Interviewer: The target is a DUF695 domain-containing protein from Oscillospiraceae: MFFRKKDKTPKNFKIDELKFLSDEAKNAFNILEITETSQLVGKEGDNFYLDYCVESGDVADKVILYEMRTAVYFANTPKPDEKKLRWWYWKDNNTENEDLIENDNI

The starting nanobody, numbered sequentially rather than by an antibody scheme, is: QVQLVETGGGLVQPGGSLRLSCTASGFTSDNSIMNWVRQAPGKGLEWLSRIYERTGSTKYADSVKGRFTISRDNAKNTLYLQMNSLQPDDTAVYFCARAEVDRDYYEITVVSWGQGTQVTVSS

Predicted structure:
């Protein structure tokens, strides 16, 4: 009898289908031309947030960073923990004094 | 430590073209944002263009859109500014500047400036 390893590859979903993401986070991914969770595999959410800030030229809400971290966790986890699909799970410790404004032209 | 050196400036007639180069020495990272900035005589700094190294994305100031093209040669660690249809009000010292995206504070900060190259557009 042959034992088969369970498939460990997470399913691919469209970003717009992810109910734990706000419309703002979905739009941020769309601006980066990211439309599917397969594009998040092996990536870091912090890099998507930084790219979004650079591309938009605007101060981005830090909640978008936390949602992008959540989406990356989801994309890399075949059986995600429900607690970790909450964006506040992904907040940095001691983030309360972060600047929200970044220069739009450099 | 990264040092930036601009070359390619000079005297050109109205309607002419120049290509500026900015060569980086030392370490650079893919989170760099490379910029062209100019300063006309008696004026402040004017931002012109940038390329984001990680994505290759470019942006231009309205004053140069369609006339100037930013590009990068990764093999030569060199940033370019192709300037076409030059006019006398393009006369300035042109600088390249390297900014980085700070991962700890999610900020963009300028970390290096070149010494500049003079461009003069005159009959």
């Amino acid at each position: 009898m042959f034992f088969r390893k369970k498939d460990k590859t997470p399913k691919n979903f469209k970003i717009d289908e992810l109910k734990f993401l706000s419309d703002e986070a979905k739009n941020a991914f769309n601006i980066l031309e990211i439309t599917e969770t397969s594009q998040l595999v092996g990536k870091e959410g912090d890099n998507f947030y930084l790219d979004y800030c650079v591309e938009s030229g605007d101060v981005a809400d830090k909640v978008i960073l936390y949602e992008m971290r959540t989406a990356v966790y989801f994309a890399n986890t075949p059986k995600p923990d429900e607690k970790k699909l909450r964006w506040w799970y992904w907040k940095d410790n001691n983030t309360e004094n972060e600047d929200l404004i970044e220069n739009d032209n450099i | 430590q990264v040092q930036l050196v601009e070359t390619g400036g000079g005297l050109v007639q109205p309607g002419g073209s120049l290509r500026l180069s900015c060569t980086a020495s030392g370490f650079t990272s893919d989170n760099s944002i490379m910029n062209w900035v100019r300063q006309a005589p008696g004026k402040g700094l004017e931002w012109l263009s940038r390329i984001y190294e990680r994505t290759g994305s470019t942006k231009y100031a309205d004053s140069v859109k369609g006339r100037f093209t930013i590009s990068r040669d990764n093999a030569k660690n060199t940033l370019y500014l192709q300037m076409n249809s030059l006019q006398p009000d393009d006369t300035a010292v042109y600088f390249c500047a390297r900014a980085e995206v700070d991962r700890d504070y999610y900020e963009i900060t300028v970390v290096s400036w070149g010494q500049g190259t003079q461009v003069t557009v005159s009959s």

Designer: Every structure and binding outcome here is computed, not measured.

Interviewer: The binder's Glu107, in CDR3, has no steady target contact. Claim: the Glu107His variant and the starting design bind about equally. True or false?

Designer: True, as predicted. Histidine finds no steady partner either, which probably explains the tie. The starting design remains the incumbent.

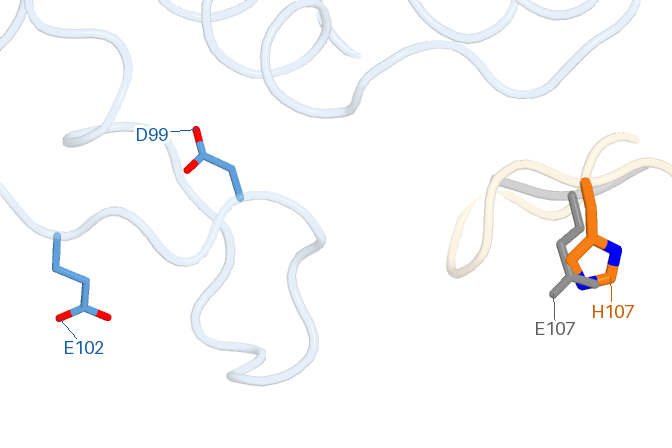
Glu107His, with the old side chain gray, the new one orange, and target Asp99 and Glu102 blue. Dashes in these pictures mark polar contacts in a single prediction; a bond that most other predictions lack is treated as absent in the text.

Interviewer: The binder's Tyr106, in CDR3, hydrogen-bonds to target Asp46 and Arg69 and lies against Tyr49, Leu50, Lys62 and Leu65. Is Tyr106Asn likely to make the binder stickier?

Designer: Yes, it is predicted to be stickier, and becomes the incumbent. The pose shifts: Asn106 and the binder's Asp104 backbone hydrogen-bond to target Lys62, while binder Tyr105 picks up target Asp46 and Tyr49. The neighbouring tyrosine apparently inherits the aromatic role.

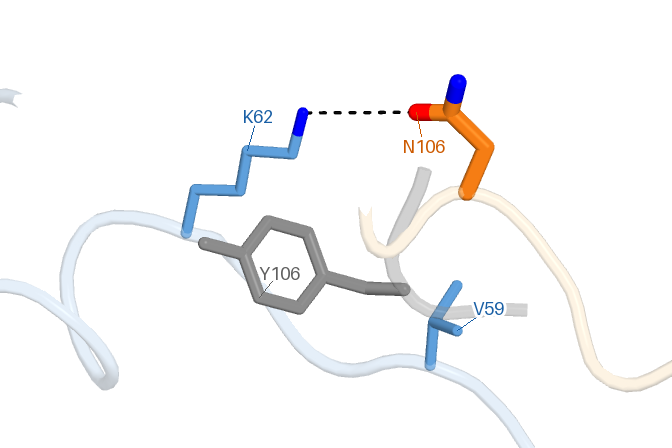
Tyr106Asn with target Val59 and Lys62, the old binder overlaid on the new pose.

Interviewer: The binder's Arg54, in CDR2, rests against target Asn47 and forms a salt bridge with Asp51. Would Arg54Asn make a stronger or weaker candidate?

Designer: Much weaker, the prediction suggests. No reliable pose emerges. Short, neutral asparagine presumably cannot replace the charge pairing.

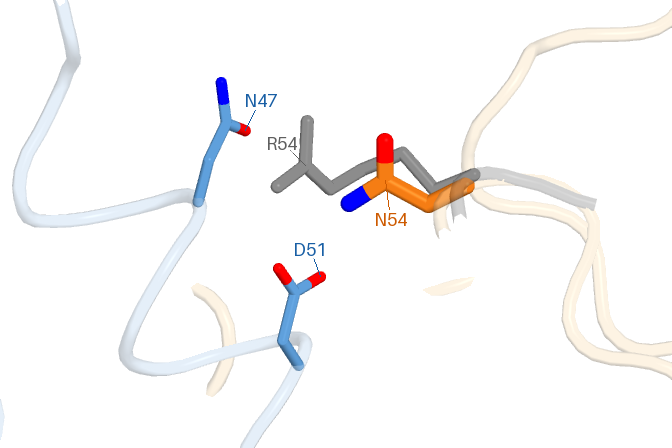
Arg54Asn overlaid on the earlier pose, with target Asn47 and Asp51.

Interviewer: The binder's Arg50, in CDR2, only grazes target Val54 and Glu55. Does Arg50Pro help or hurt?

Designer: It hurts predicted binding badly, leaving the binder's placement uncertain. Such light contacts hardly explain that; proline may distort the strand supporting the loop.

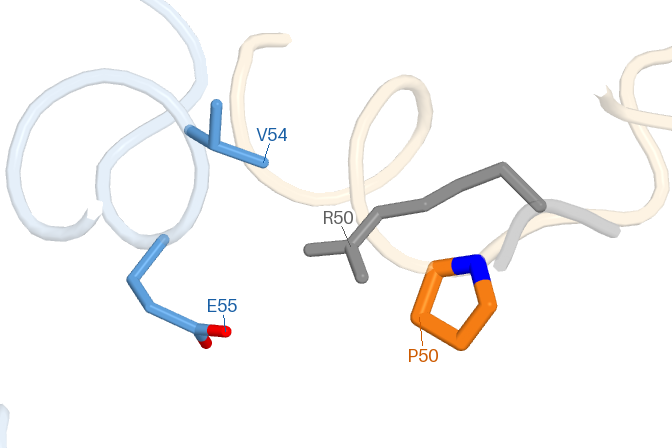
Arg50Pro overlaid on the earlier pose, with target Val54 and Glu55.

Interviewer: The binder's Ile33, in CDR1, sits against target Val54. Claim: the Ile33Ser variant and the incumbent bind about equally. True or false?

Designer: False; it is predicted to bind far worse. No convincing arrangement appears, perhaps because small, polar serine cannot cover the hydrophobic valine.

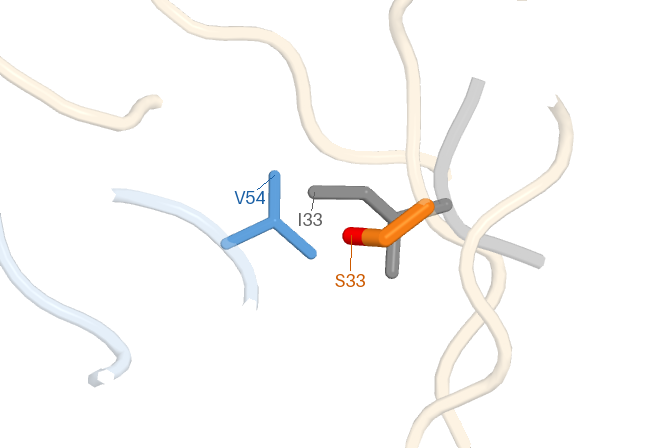
Ile33Ser with target Val54.

Interviewer: The binder's Thr55, in CDR2, brushes target Asp51 and Glu55. Is Thr55Arg likely to make the binder stickier?

Designer: Yes, stickier by prediction, and it is carried forward. Arginine lies against target Leu32, Asp51 and Glu55, and both it and binder Arg50 form salt bridges with that glutamate. A long, positive side chain seems to suit this acidic patch.

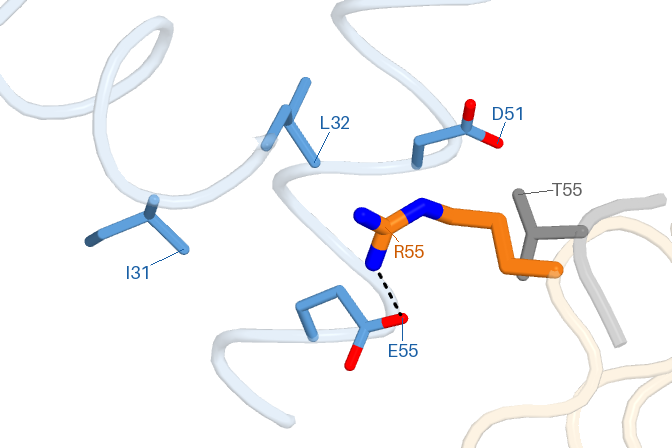
Thr55Arg with target Ile31, Leu32, Asp51 and Glu55.

Interviewer: The binder's Asn31, in CDR1, has no steady contact. Its Tyr105 hydrogen-bonds to target Asp46 and touches Tyr49, Leu50 and Leu65, while its Asn106 hydrogen-bonds to target Lys62. Would Asn31Thr, Tyr105Thr and Asn106Tyr together make a stronger or weaker candidate?

Designer: Stronger, the prediction suggests, so this becomes the incumbent. The pose shifts again, and the restored Tyr106 nestles among target Tyr49, Leu50, Cys53, Val59 and Lys62. Binder Thr31 and Thr105 just skim target Leu50 and Val59, respectively.

Binder Val101 gains target Val54, and binder Arg103 gains target Asn47 and Leu50. Meanwhile, binder Asp104 and Ile108 release target Lys62 and Asp58, respectively. One ring may fit this surface better than two adjacent ones, but no mutation can be credited alone.

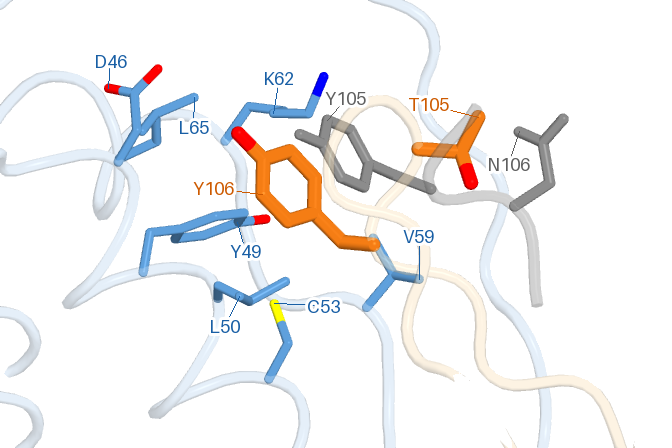
Asn106Tyr and Tyr105Thr with target Tyr49, Leu50, Cys53, Val59 and Lys62, the old binder overlaid on the new pose.

Interviewer: The binder's Asn35, in CDR1, lacks steady contacts, its Arg55 pairs with target Glu55, and its Tyr106 covers the patch around target Leu50. Does combining Asn35Phe, Arg55Phe and Tyr106Lys help or hurt?

Designer: It hurts greatly in the prediction, with no dependable pose. Losing a salt bridge, putting charge on a largely hydrophobic patch and crowding the binder's fold could each contribute.

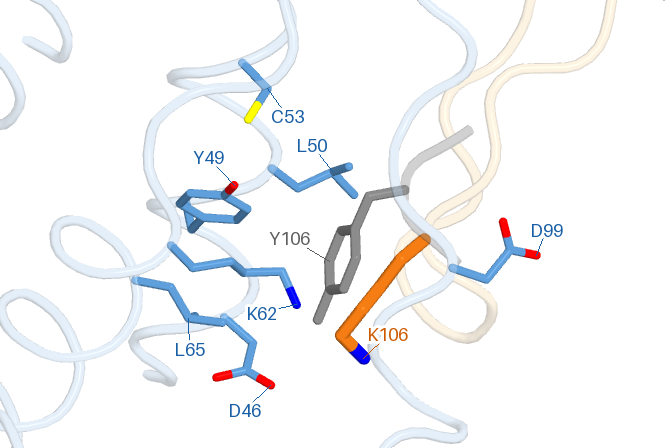
Tyr106Lys with target Asp46, Tyr49, Leu50, Cys53 and Lys62.

Interviewer: Now take Arg55Thr, Thr105Ser and Ile108Pro. The old residues respectively pair with target Glu55, graze Val59 and lean on Val54. Claim: this variant and the incumbent bind about equally. True or false?

Designer: False; modelled binding is worse. Thr55 touches target Asp51 but has no salt bridge, Ser105 still grazes target Val59, and Pro108 has no steady contact. Binder Arg103 also leaves target Leu50. Undoing the favorable Thr55Arg plausibly contributes, though the effects cannot be separated.

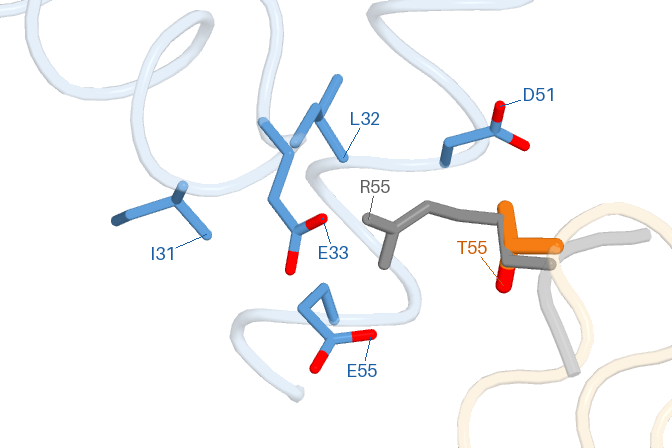
Arg55Thr with target Leu32, Asp51 and Glu55.

Interviewer: The binder's Tyr106 contacts target Tyr49, Leu50, Cys53, Val59 and Lys62. Is Tyr106Gln likely to make the binder stickier?

Designer: No, it is predicted to be far less sticky, without a trustworthy pose. The similar asparagine was favorable earlier, but binder Tyr105 could then step in. With threonine there, the loop presumably has no substitute for the ring.

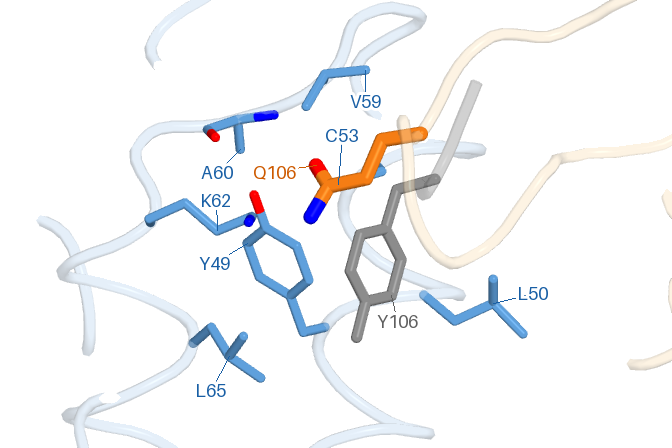
Tyr106Gln overlaid on the earlier pose, with target Tyr49, Leu50, Cys53, Val59 and Lys62.

Interviewer: At that same patch, would Tyr106Phe make a stronger or weaker candidate?

Designer: Neither; it is computed to be about equivalent, so tyrosine stays. Phenylalanine keeps those contacts and adds target Leu65, while binder Glu107 reaches target Val59. The ring seems to matter more than the hydroxyl.

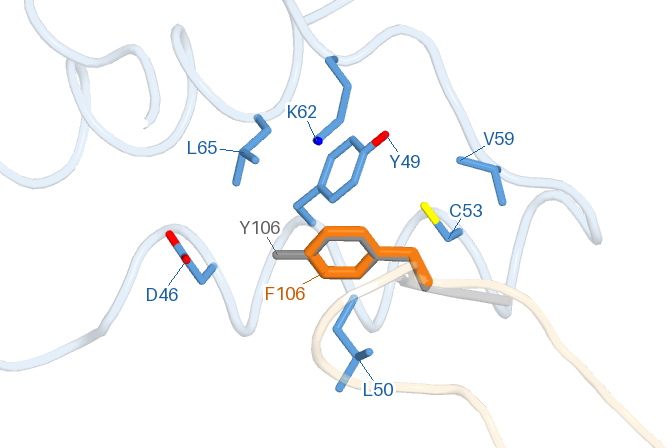
Tyr106Phe with target Tyr49, Leu50, Cys53, Val59, Lys62 and Leu65.

Interviewer: The binder's Thr31 skims target Leu50, its Ile33 meets target Val54, and its Lys59, in CDR2, hydrogen-bonds to target Glu55's backbone. Does combining Thr31Leu, Ile33Leu and Lys59Thr help or hurt?

Designer: It hurts predicted binding. Leu31 settles against target Leu50, but Leu33 scarcely reaches target Val54, Thr59 has no steady partner, and binder Arg50 loses its salt bridge. Together, the losses apparently outweigh the gain.

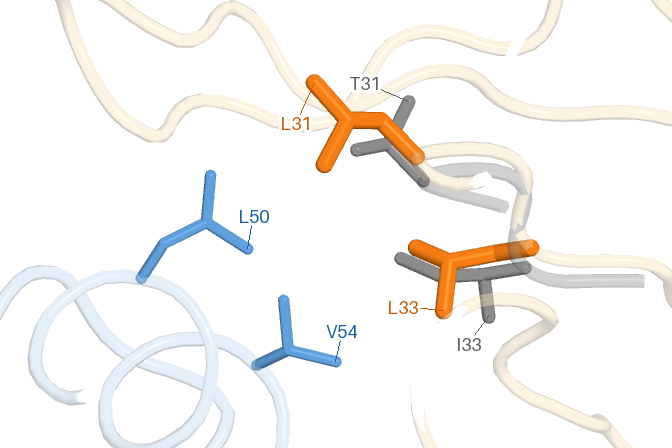
Ile33Leu and Thr31Leu with target Leu50 and Val54.

Interviewer: The binder's Arg54 forms a salt bridge with target Asp51. Claim: the Arg54Tyr variant and the incumbent bind about equally. True or false?

Designer: False; it is expected to bind far worse. Tyrosine rests against the aspartate without pairing charges, and binder Ile108 loses target Val54. Bulk seems a poor substitute for positive charge.

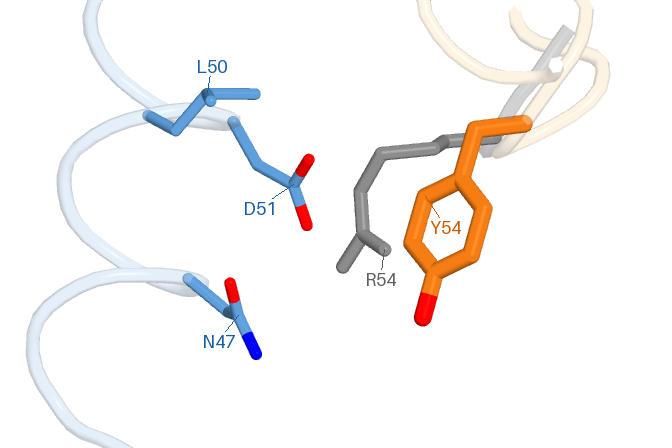
Arg54Tyr with target Asn47, Leu50 and Asp51.

Interviewer: The binder's Arg103, in CDR3, hydrogen-bonds to target Asn47 and lies along Leu50. Is Arg103Tyr likely to make the binder stickier?

Designer: No, less sticky by prediction. Tyrosine keeps the leucine contact but drops the hydrogen bond. Binder Arg54 gains one to target Asn47's backbone, apparently without making up the loss.

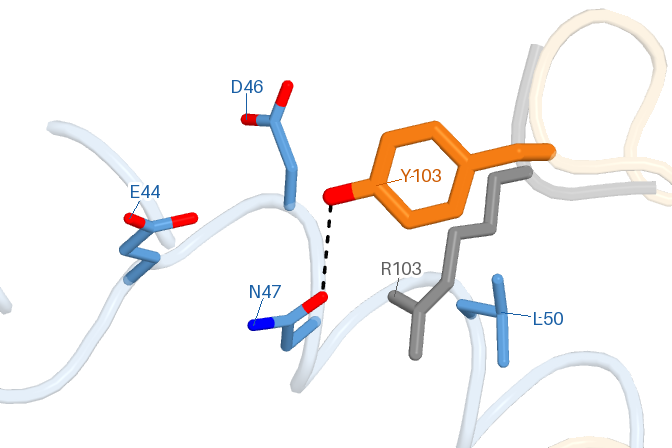
Arg103Tyr with target Glu44, Asp46, Asn47 and Leu50.

Interviewer: The binder's Tyr106 spans target Tyr49, Leu50, Cys53, Val59 and Lys62. Would Tyr106Gly make a stronger or weaker candidate?

Designer: Weaker, the prediction suggests. Glycine only skims that patch, probably too small to cover it, while the binder's Asp104 backbone regains its hydrogen bond to target Lys62. That bond may be why glycine costs less than glutamine.

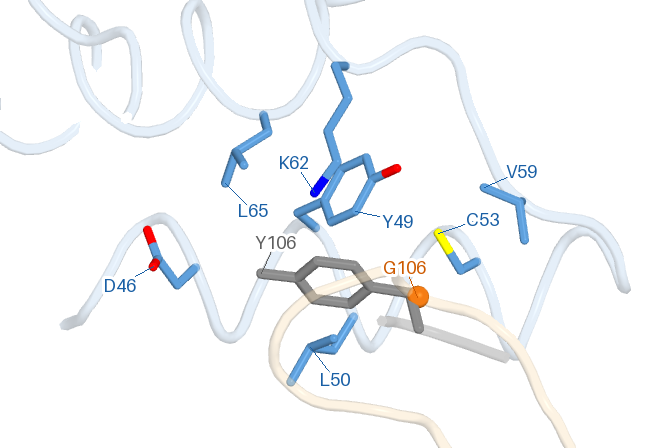
Tyr106Gly with target Tyr49, Leu50, Cys53, Val59 and Lys62.

Interviewer: The binder's Arg54 still pairs with target Asp51. In the present incumbent, does Arg54Asn help or hurt?

Designer: It hurts predicted binding, though less severely than before. Asparagine hydrogen-bonds to the aspartate, and binder Ile108 loses target Val54. A neutral bond seems only a partial replacement, with binder Arg55 perhaps cushioning the loss.

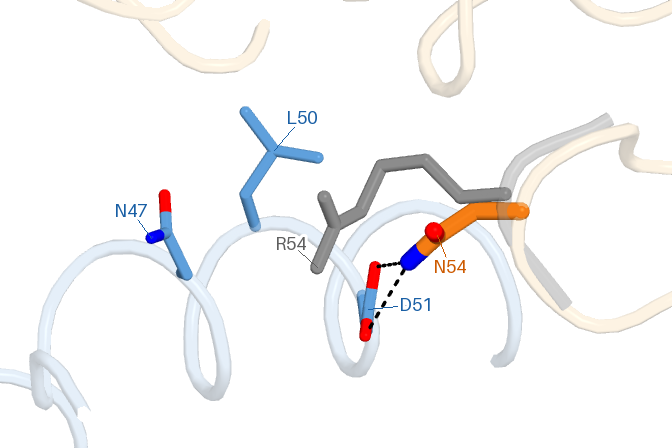
Arg54Asn with target Asn47, Leu50 and Asp51.

Interviewer: Which design comes out best overall?

Designer: The one carrying Asn31Thr, Thr55Arg and Tyr105Thr, with Tyr106 restored. It is predicted to bind far better than the start, with moderate confidence in its interface. Its sequence is: QVQLVETGGGLVQPGGSLRLSCTASGFTSDTSIMNWVRQAPGKGLEWLSRIYERRGSTKYADSVKGRFTISRDNAKNTLYLQMNSLQPDDTAVYFCARAEVDRDTYEITVVSWGQGTQVTVSS

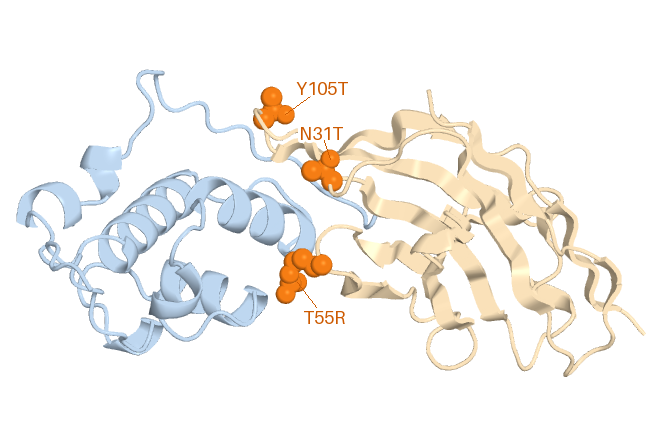
The final complex, with the target pale blue, the binder pale orange, and side chains differing from the start as orange spheres.

Interviewer: What does this target want from a binder?

Designer: The predictions favor positive charge and hydrogen-bond donors facing the target's helical Asp51 and Glu55. Binder Arg50, Arg54 and Arg55 supply salt bridges, while Tyr52, Ser57 and Lys59 add hydrogen bonds whose individual worth is untested. Binder Arg103 adds another to target Asn47.

They also favor hydrophobic cover: binder Ile33, Val101 and Ile108 around target Val54, and tyrosine or phenylalanine at binder position 106 against target Tyr49, Leu50, Cys53 and Val59. They disfavor neutral replacements for binder Arg54, serine at 33, proline at 50, tyrosine at 103, and removing the ring at 106 without a neighbouring one to take its place.